The target is the ribosome hibernation promoting factor from Verrucomicrobiota.

Target sequence: MQIQWNPQGIKLTAPLYSYIEKKLQKLKRYEDRIVAAHVTVQHDPPKASLNKQAFVVKVHLSLPGPDLHAEDHGHDLYQAIDLITDRLEGQLRRRKTELTEKRRHESREAKGEVHSGPPPE

Starting antibody Fv, numbered sequentially along each chain: VH: QVQLVQSGAEVKKPGSSVKVSCKASGYTFTKYLVNWVRQAPGQGLEYLGIIDPKYDVTNYNEKFKGRVTITADKSTSTAYMELSSLRSEDTAVYYCAREDNYYIPGVETEQVWGQGTMVTVSS VL: DVVMTQSPLSLPVTLGQPASISCRSSQSLVDSEGNTYLYWFQQRPGQSPRRLIYQASKRVSGVPDRFSGSGSGTDFTLKISRVEAEDVGVYYCMQDLRPPYTFGQGTKLEIK

The two are predicted to dock like this:
């Protein structure tokens, strides 16, 4: 997967690059065809004064079919990265489950089986 | 006073390993990164890698092909750099340096270096 | 990796005269917000390196004003307006926009 970086108001450290890369590579367990990830990391002091979470991480995954977007906040960059990767993992798991159920339903209809509800998992 | 104190000079044979220590004092060890840089005699500076001691996260220069291992011991406020399969071209002064875990562009940060550790690789 | 190329590699200078050191990067060191991740370091004989300039042109506190940095994108210059005996040493440019962080080869400044 290709990763494109967009830091805003902050300089990223080498360990942070490594951490994000490791977390994003683990998402391939749920979708091995992730083309690219666009990672935005922000330090935004005016808005951070409202909730003490000065860091924002945004990830855009380029996928076969619809792309996935996520945004999470933290008072610590590693916390924000953990939260967003957990969110993306959940989105990918849900996407995979929905595709599997749709494929089973379509197979039953193509064989002339009349079934008005979703197939059981 | 912020200090990084490194272990003493070492003489090693080709094919062996060396482990250099970097003891931090005068600051909260887990709030900063530890960077490792080397300098061969009469040569320029070369980045080896960096560690975040709080989360035990590293980044390495791929040039060393997995020969470098950087660790940290929070209980002793000490970072370590180990270089394996030593070659004569690994003869260098090895430095640790403290880095901020992030910084705001345009804002000056304090930089602190260890005194350096000479590692000589000779047969 | 971002390649940093310095010239000259050896710079003999007469006391009181100006010195100029060039650094070129293989990629732009400017981020999307216009920040430049180019640094200049000085290493005096027998000492650890110290940072002189950050963001291409900003002096670190305590660095004499005879040191100045300039440039943008991929071409950068360190200037010393009047070289003093204490300026003897090796000067490095360095980038930390992208890991691995990389240094130039160094420029050895000597008094003629």
């Amino acid at each position: 997967m290709q990763i494109q970086w967009n830091p805003q108001g902050i300089k990223l450290t080498a360990p942070l690059y490594s951490y994000i890369e490791k977390k994003l590579q683990k998402l391939k367990r749920y979708e091995d065809r992730i083309v690219a990830a666009h990672v935005t990391v922000q330090h935004d002091p005016p808005k951070a004064s409202l909730n003490k979470q000065a860091f924002v991480v945004k990830v855009h995954l380029s996928l076969p079919g619809p792309d996935l977007h996520a945004e999470d906040h933290g008072h610590d960059l590693y916390q924000a990265i953990d939260l967003i990767t957990d969110r993306l993992e959940g989105q990918l798991r849900r996407r995979k489950t929905e595709l599997t159920e749709k494929r089973r339903h379509e197979s039953r209809e193509a064989k002339g089986e009349v079934h008005s509800g979703p197939p059981p998992e | 006073q912020v200090q990084l104190v490194q272990s003493g000079a070492e003489v090693k044979k080709p094919g062996s390993s060396v482990k250099v220590s970097c003891k931090a004092s005068g600051y909260t060890f887990t709030k900063y990164l530890v960077n490792w840089v080397r300098q061969a005699p009469g040569q320029g500076l070369e980045y080896l890698g960096i560690i975040d001691p709080k989360y035990d996260v590293t980044n390495y220069n791929e040039k060393f092909k997995g020969r470098v291992t950087i660790t940290a011991d929070k209980s002793t406020s000490t970072a370590y750099m180990e270089l394996s399969s030593l070659r004569s071209e690994d003869t260098a002064v090895y430095y640790c340096a403290r880095e901020d875990n992030y910084y705001i562009p345009g804002v000056e940060t304090e930089q602190v270096w260890g005194q350096g550790t000479m590692v000589t690789v000779s047969s | 990796d971002v390649v940093m190329t310095q010239s000259p590699l050896s710079l003999p200078v007469t006391l009181g005269q100006p010195a100029s050191i060039s650094c070129r990067s293989s990629q732009s060191l400017v981020d999307s917000e216009g920040n430049t991740y180019l640094y200049w370091f000085q290493q005096r004989p027998g000492q650890s390196p110290r940072r002189l300039i950050y963001q291409a042109s900003k002096r670190v506190s305590g660095v004499p004003d005879r040191f100045s940095g300039s440039g943008s994108g991929t071409d950068f210059t360190l200037k010393i307006s009047r070289v003093e005996a204490e300026d003897v040493g090796v000067y490095y440019c360095m980038q930390d926009l992208r890991p691995p962080y990389t240094f130039g080869q160094g420029t050895k400044l000597e008094i003629k």

Every structure and binding outcome here is a computed prediction, not a measurement.

The first mutant swaps VH Leu33 to Trp and VH Ile50 to Gly. Both original residues rest against target Pro15, and the leucine also meets target Thr13. Here the swaps sharply lower predicted binding, and the start remains the working design. No reliable pose emerges, though added bulk beside a new cavity may spoil the fit around the proline.

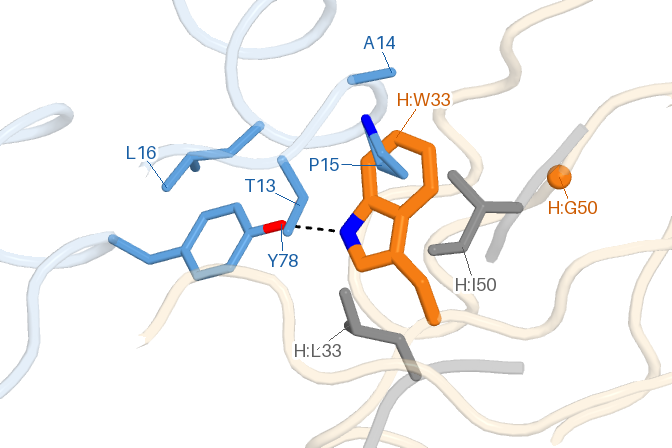
VH Leu33 to Trp and Ile50 to Gly, old side chains gray and new ones orange, with target Thr13, Pro15 and Tyr78 in blue. Throughout, dashed lines are the polar contacts of just the one model drawn; a bond that most other predictions lack is treated as absent in the text.

VL Asp96 to Glu comes with VL Tyr101 to His. The aspartate has a backbone hydrogen bond with target Lys11, while the tyrosine grazes target Thr13. When this pair is modeled, the complex is essentially unaffected, and neither swap is kept. Glutamate retains the bond and histidine loses only a marginal contact, which probably explains the tie.

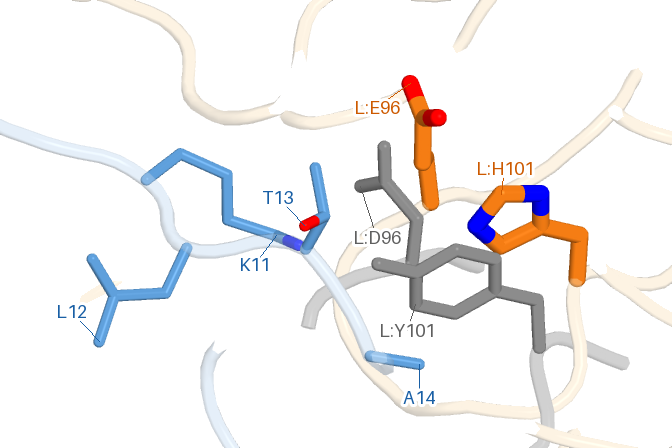
VL Asp96 to Glu and Tyr101 to His, with target Lys11 through Ala14.

Next, VL Glu33 to Asp accompanies VL Tyr101 to Leu. The glutamate lies against target Gln8 and hydrogen-bonds to the backbone of target Gly9; the tyrosine skims target Thr13. Our model suggests that the pair hinders recognition, so it is dropped. The pose is uncertain, but aspartate may be too short to reach that backbone.

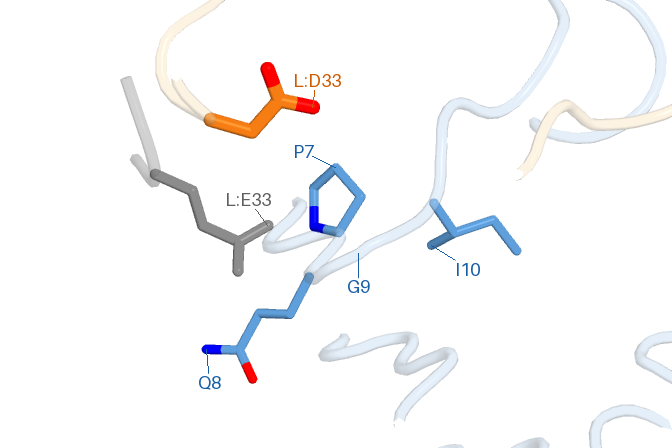
VL Glu33 to Asp, with target Pro7 through Ile10.

VH Lys54 to Asn is paired with VH Asn101 to Thr. The lysine has no lasting contact, and VH Asn101 makes a backbone hydrogen bond with target Thr13. Predicted binding improves, and this becomes the working design. VH Asn54 stays clear of the target, while the new threonine adds a backbone-to-backbone bond with target Thr13. Its branched side chain may steady the loop, though neither swap is tested alone.

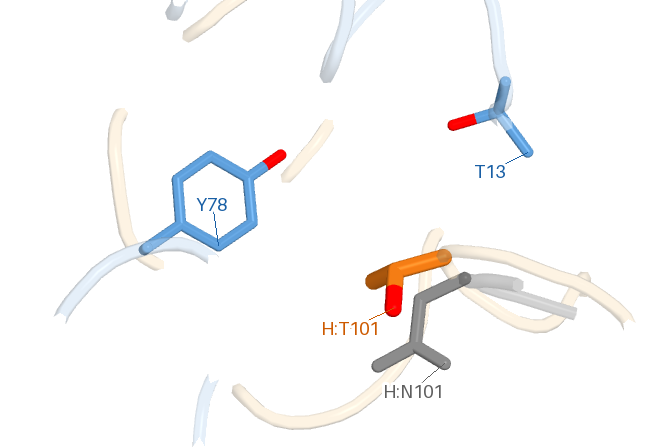
VH Asn101 to Thr, with target Thr13 and Tyr78.

VH Asn59 to Met and VH Asp100 to Tyr replace residues that respectively lean on target Ala14 and brush target Thr13. Set against the working design, the mutant is indistinguishable in predicted binding and is left behind. Methionine also reaches target Pro15, apparently to little benefit, and tyrosine remains peripheral.

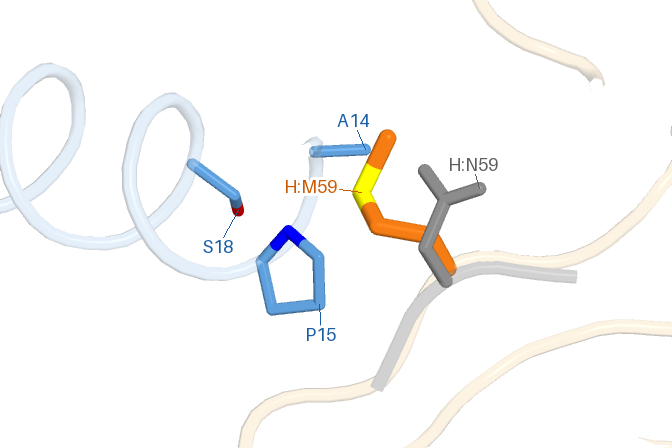
VH Asn59 to Met, with target Ala14, Pro15 and Ser18.

VH Asp52 to Glu arrives with VL Leu97 to Phe. The aspartate touches and hydrogen-bonds to target Tyr78; the leucine scarcely reaches target Lys11. Here the swaps raise predicted binding, and both enter the working design. Glutamate still lies against target Tyr78 but loses the hydrogen bond, and phenylalanine finds no stable partner. These contacts do not explain the gain.

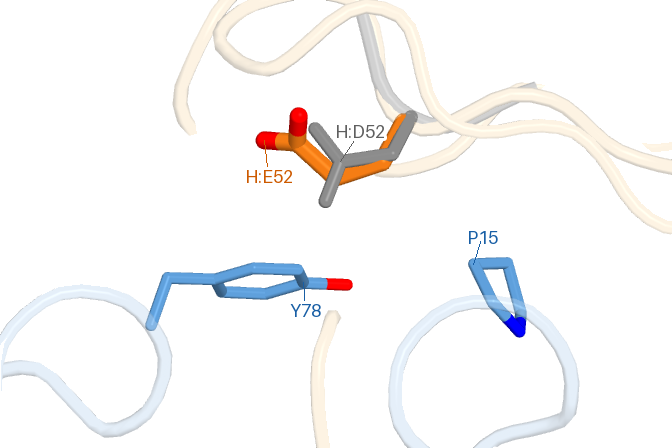
VH Asp52 to Glu, with target Pro15 and Tyr78.

Another mutant swaps VH Tyr103 to Glu and VH Ile104 to Leu. The tyrosine pairs backbones with target Lys11 and contacts both it and target Thr13; the isoleucine meets target His43. When the swaps are modeled, the complex is about as stable, and the working design stands. Leucine keeps target His43 and picks up target Ile10, which VH Pro105 releases. Glutamate loses target Thr13, while VH Val57 gains target Tyr78. The backbone pairing survives, probably cushioning the change.

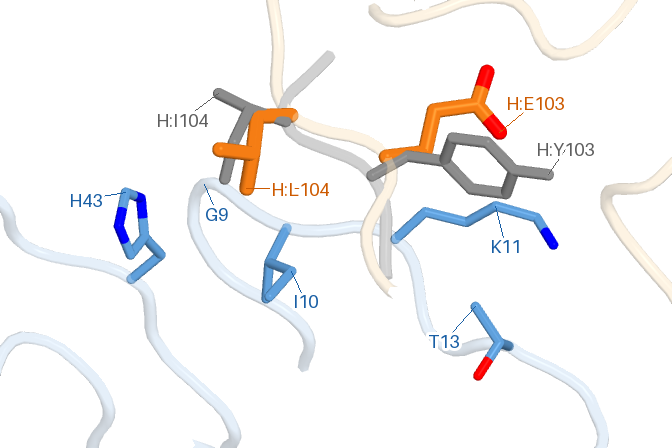
VH Tyr103 to Glu and Ile104 to Leu, with target Ile10, Lys11, Thr13 and His43.

VH Leu33 to His goes with VH Thr58 to Pro. The leucine covers target Thr13 and Pro15, and the threonine grazes target Ser18. Our model suggests that these swaps hinder recognition, and they are discarded. Those contacts persist, and histidine even adds a hydrogen bond to target Tyr78. Burying a polar ring may cost more than that bond returns, or proline may strain the VH backbone.

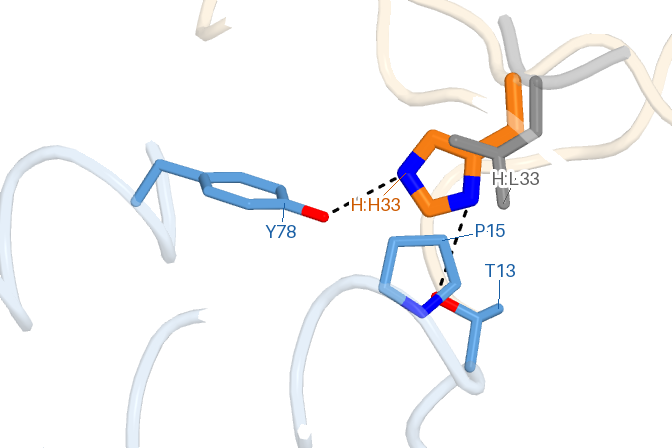
VH Leu33 to His, with target Thr13, Pro15 and Tyr78.

VH Leu33 to Gln and VH Ile50 to Trp revisit the two aliphatic residues on target Pro15. Predicted binding deteriorates greatly, so both originals stay. No dependable pose is found; lost hydrophobic contact and crowding by tryptophan are plausible causes.

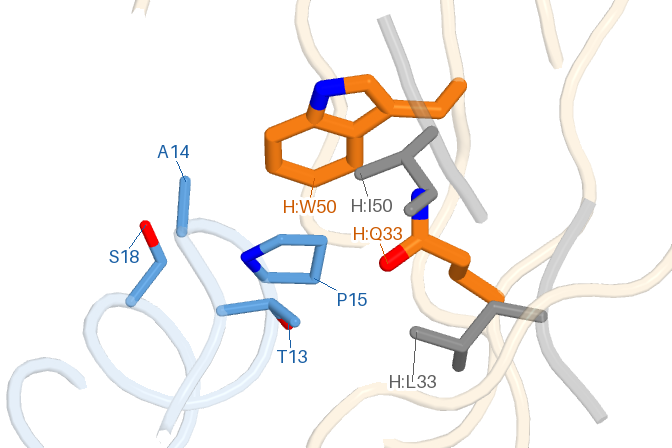
VH Leu33 to Gln and Ile50 to Trp, with target Thr13, Ala14, Pro15 and Ser18.

VH Thr58 to Val and VL Tyr37 to Arg alter a faint contact with target Ser18 and a ring lying against target Lys11. Compared with the working design, the mutant has inferior predicted binding and is set aside. Valine remains marginal. Arginine still touches the lysine but brings positive charge close to it, and VL Asp96 loses its backbone bond there. Repulsion is the likely problem.

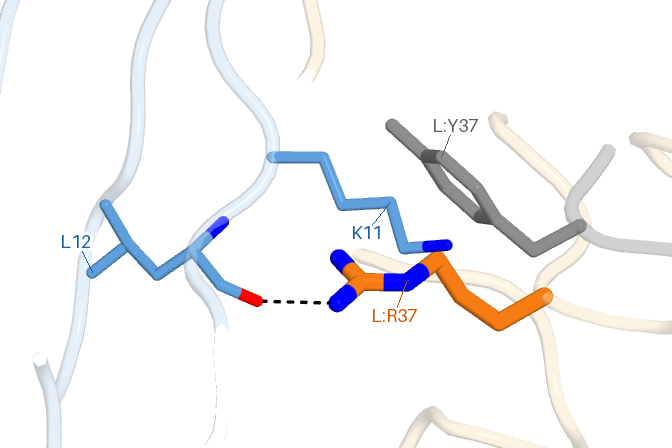
VL Tyr37 to Arg, with target Lys11 and Leu12.

VH Asp100 to Thr is combined with VL Glu33 to Ile. The aspartate brushes target Thr13, while the glutamate holds target Gln8 and Gly9. Here the pair lowers predicted binding steeply and is not kept. Threonine stays peripheral, but isoleucine loses both contacts and merely skims target Pro7. Its side chain cannot hydrogen-bond, which probably contributes to the loss.

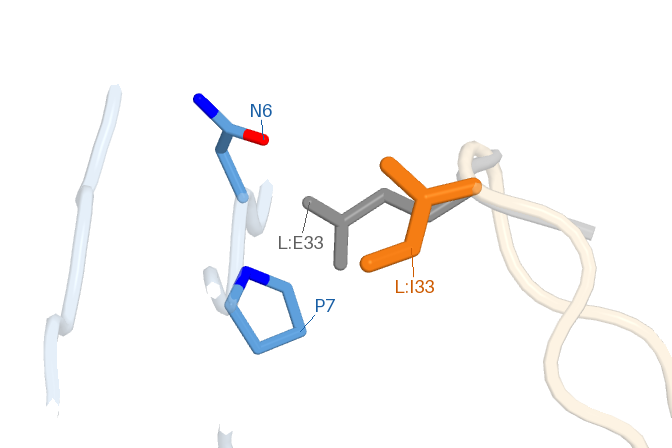
VL Glu33 to Ile, with the old binder overlaid on the new pose, near target Asn6 and Pro7.

VH Asp100 to Ser and VH Thr101 to Trp change neighbors that meet target Thr13, the former lightly and the latter through a backbone hydrogen bond. When they are modeled, the complex is destabilized, and the working design is unchanged. Serine stays marginal, while tryptophan makes backbone bonds with target Thr13 and reaches target Leu16 and Tyr78. However, VH Tyr55 loses a hydrogen bond to target Asp76, suggesting that the large ring disturbs its surroundings.

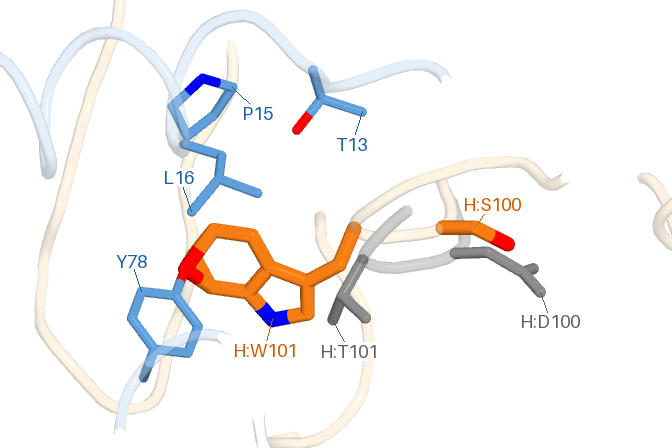
VH Thr101 to Trp and Asp100 to Ser, with target Thr13, Leu16 and Tyr78.

VH Tyr102 to Gly is tried with VL Tyr101 to Leu. The VH ring sits against target Ile10, Phe55 and Leu77; the VL ring just reaches target Ala14. Our model suggests that recognition is about the same, and neither swap is adopted. Glycine only grazes target Lys11 and leucine has no lasting contact. VH Tyr103, however, shifts from target Lys11 onto Leu16, Phe55 and Leu77, apparently compensating for the missing ring.

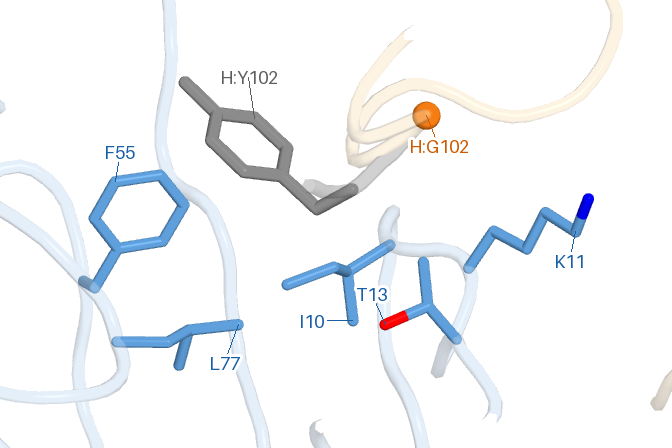
VH Tyr102 to Gly, with target Ile10, Lys11, Phe55 and Leu77.

VH Tyr102 to Ser and VL Pro100 to Thr replace that same VH ring and a proline with no steady partner. Predicted binding improves, and both swaps are carried forward. Neither new residue holds a target contact. VH Tyr103 again moves from target Lys11 onto Leu16 and Phe55, and VH Val57 gains target Tyr78. Meanwhile, VH Ile104 releases target His43, and VL Asp96 loses its backbone bond with target Lys11. Repacking may help, but glycine allows a similar shift without a gain, so serine itself or the VL swap may matter.

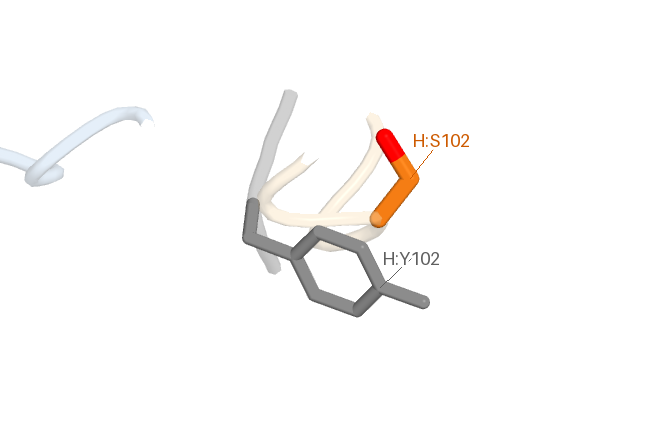
VH Tyr102 to Ser, with the old binder overlaid on the new pose and no target residue close enough to draw.

This mutant is the best overall: VH: QVQLVQSGAEVKKPGSSVKVSCKASGYTFTKYLVNWVRQAPGQGLEYLGIIEPNYDVTNYNEKFKGRVTITADKSTSTAYMELSSLRSEDTAVYYCAREDTSYIPGVETEQVWGQGTMVTVSS VL: DVVMTQSPLSLPVTLGQPASISCRSSQSLVDSEGNTYLYWFQQRPGQSPRRLIYQASKRVSGVPDRFSGSGSGTDFTLKISRVEAEDVGVYYCMQDFRPTYTFGQGTKLEIK

It carries VH Asp52 to Glu, Lys54 to Asn, Asn101 to Thr and Tyr102 to Ser, plus VL Leu97 to Phe and Pro100 to Thr. Its predicted binding is far better than the start's, with moderate confidence in the modeled interface.

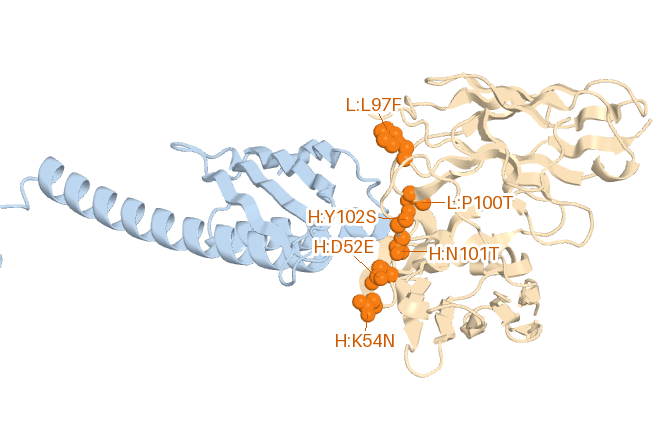
The final complex, with the target pale blue, the binder pale orange and side chains that differ from the start as orange spheres.

The predictions favor medium-sized aliphatic side chains at VH 33 and 50, against target Thr13 and Pro15. Nearby, VH Glu52, Tyr55 and Val57 surround target Tyr78, with VH Tyr55 also bonding to target Asp76. They favor compact residues at VH 101 and 102, with VH Tyr103 pairing backbones with target Lys11 while its ring covers the hydrophobic target Leu16, Phe55 and Leu77.

On VL, they favor the reach and polarity of Glu33 for the target Gly9 backbone. Target Lys11 suits aromatic and acidic partners: VL Tyr37 for packing, VL Tyr39 for a hydrogen bond and VL Asp96 for a salt bridge.

They disfavor bulky or polar residues at VH 33, extremes of size at VH 50, tryptophan at VH 101, shorter or nonpolar residues at VL 33, and positive charge beside target Lys11. Because every mutant pairs two swaps, each single-position preference remains an inference.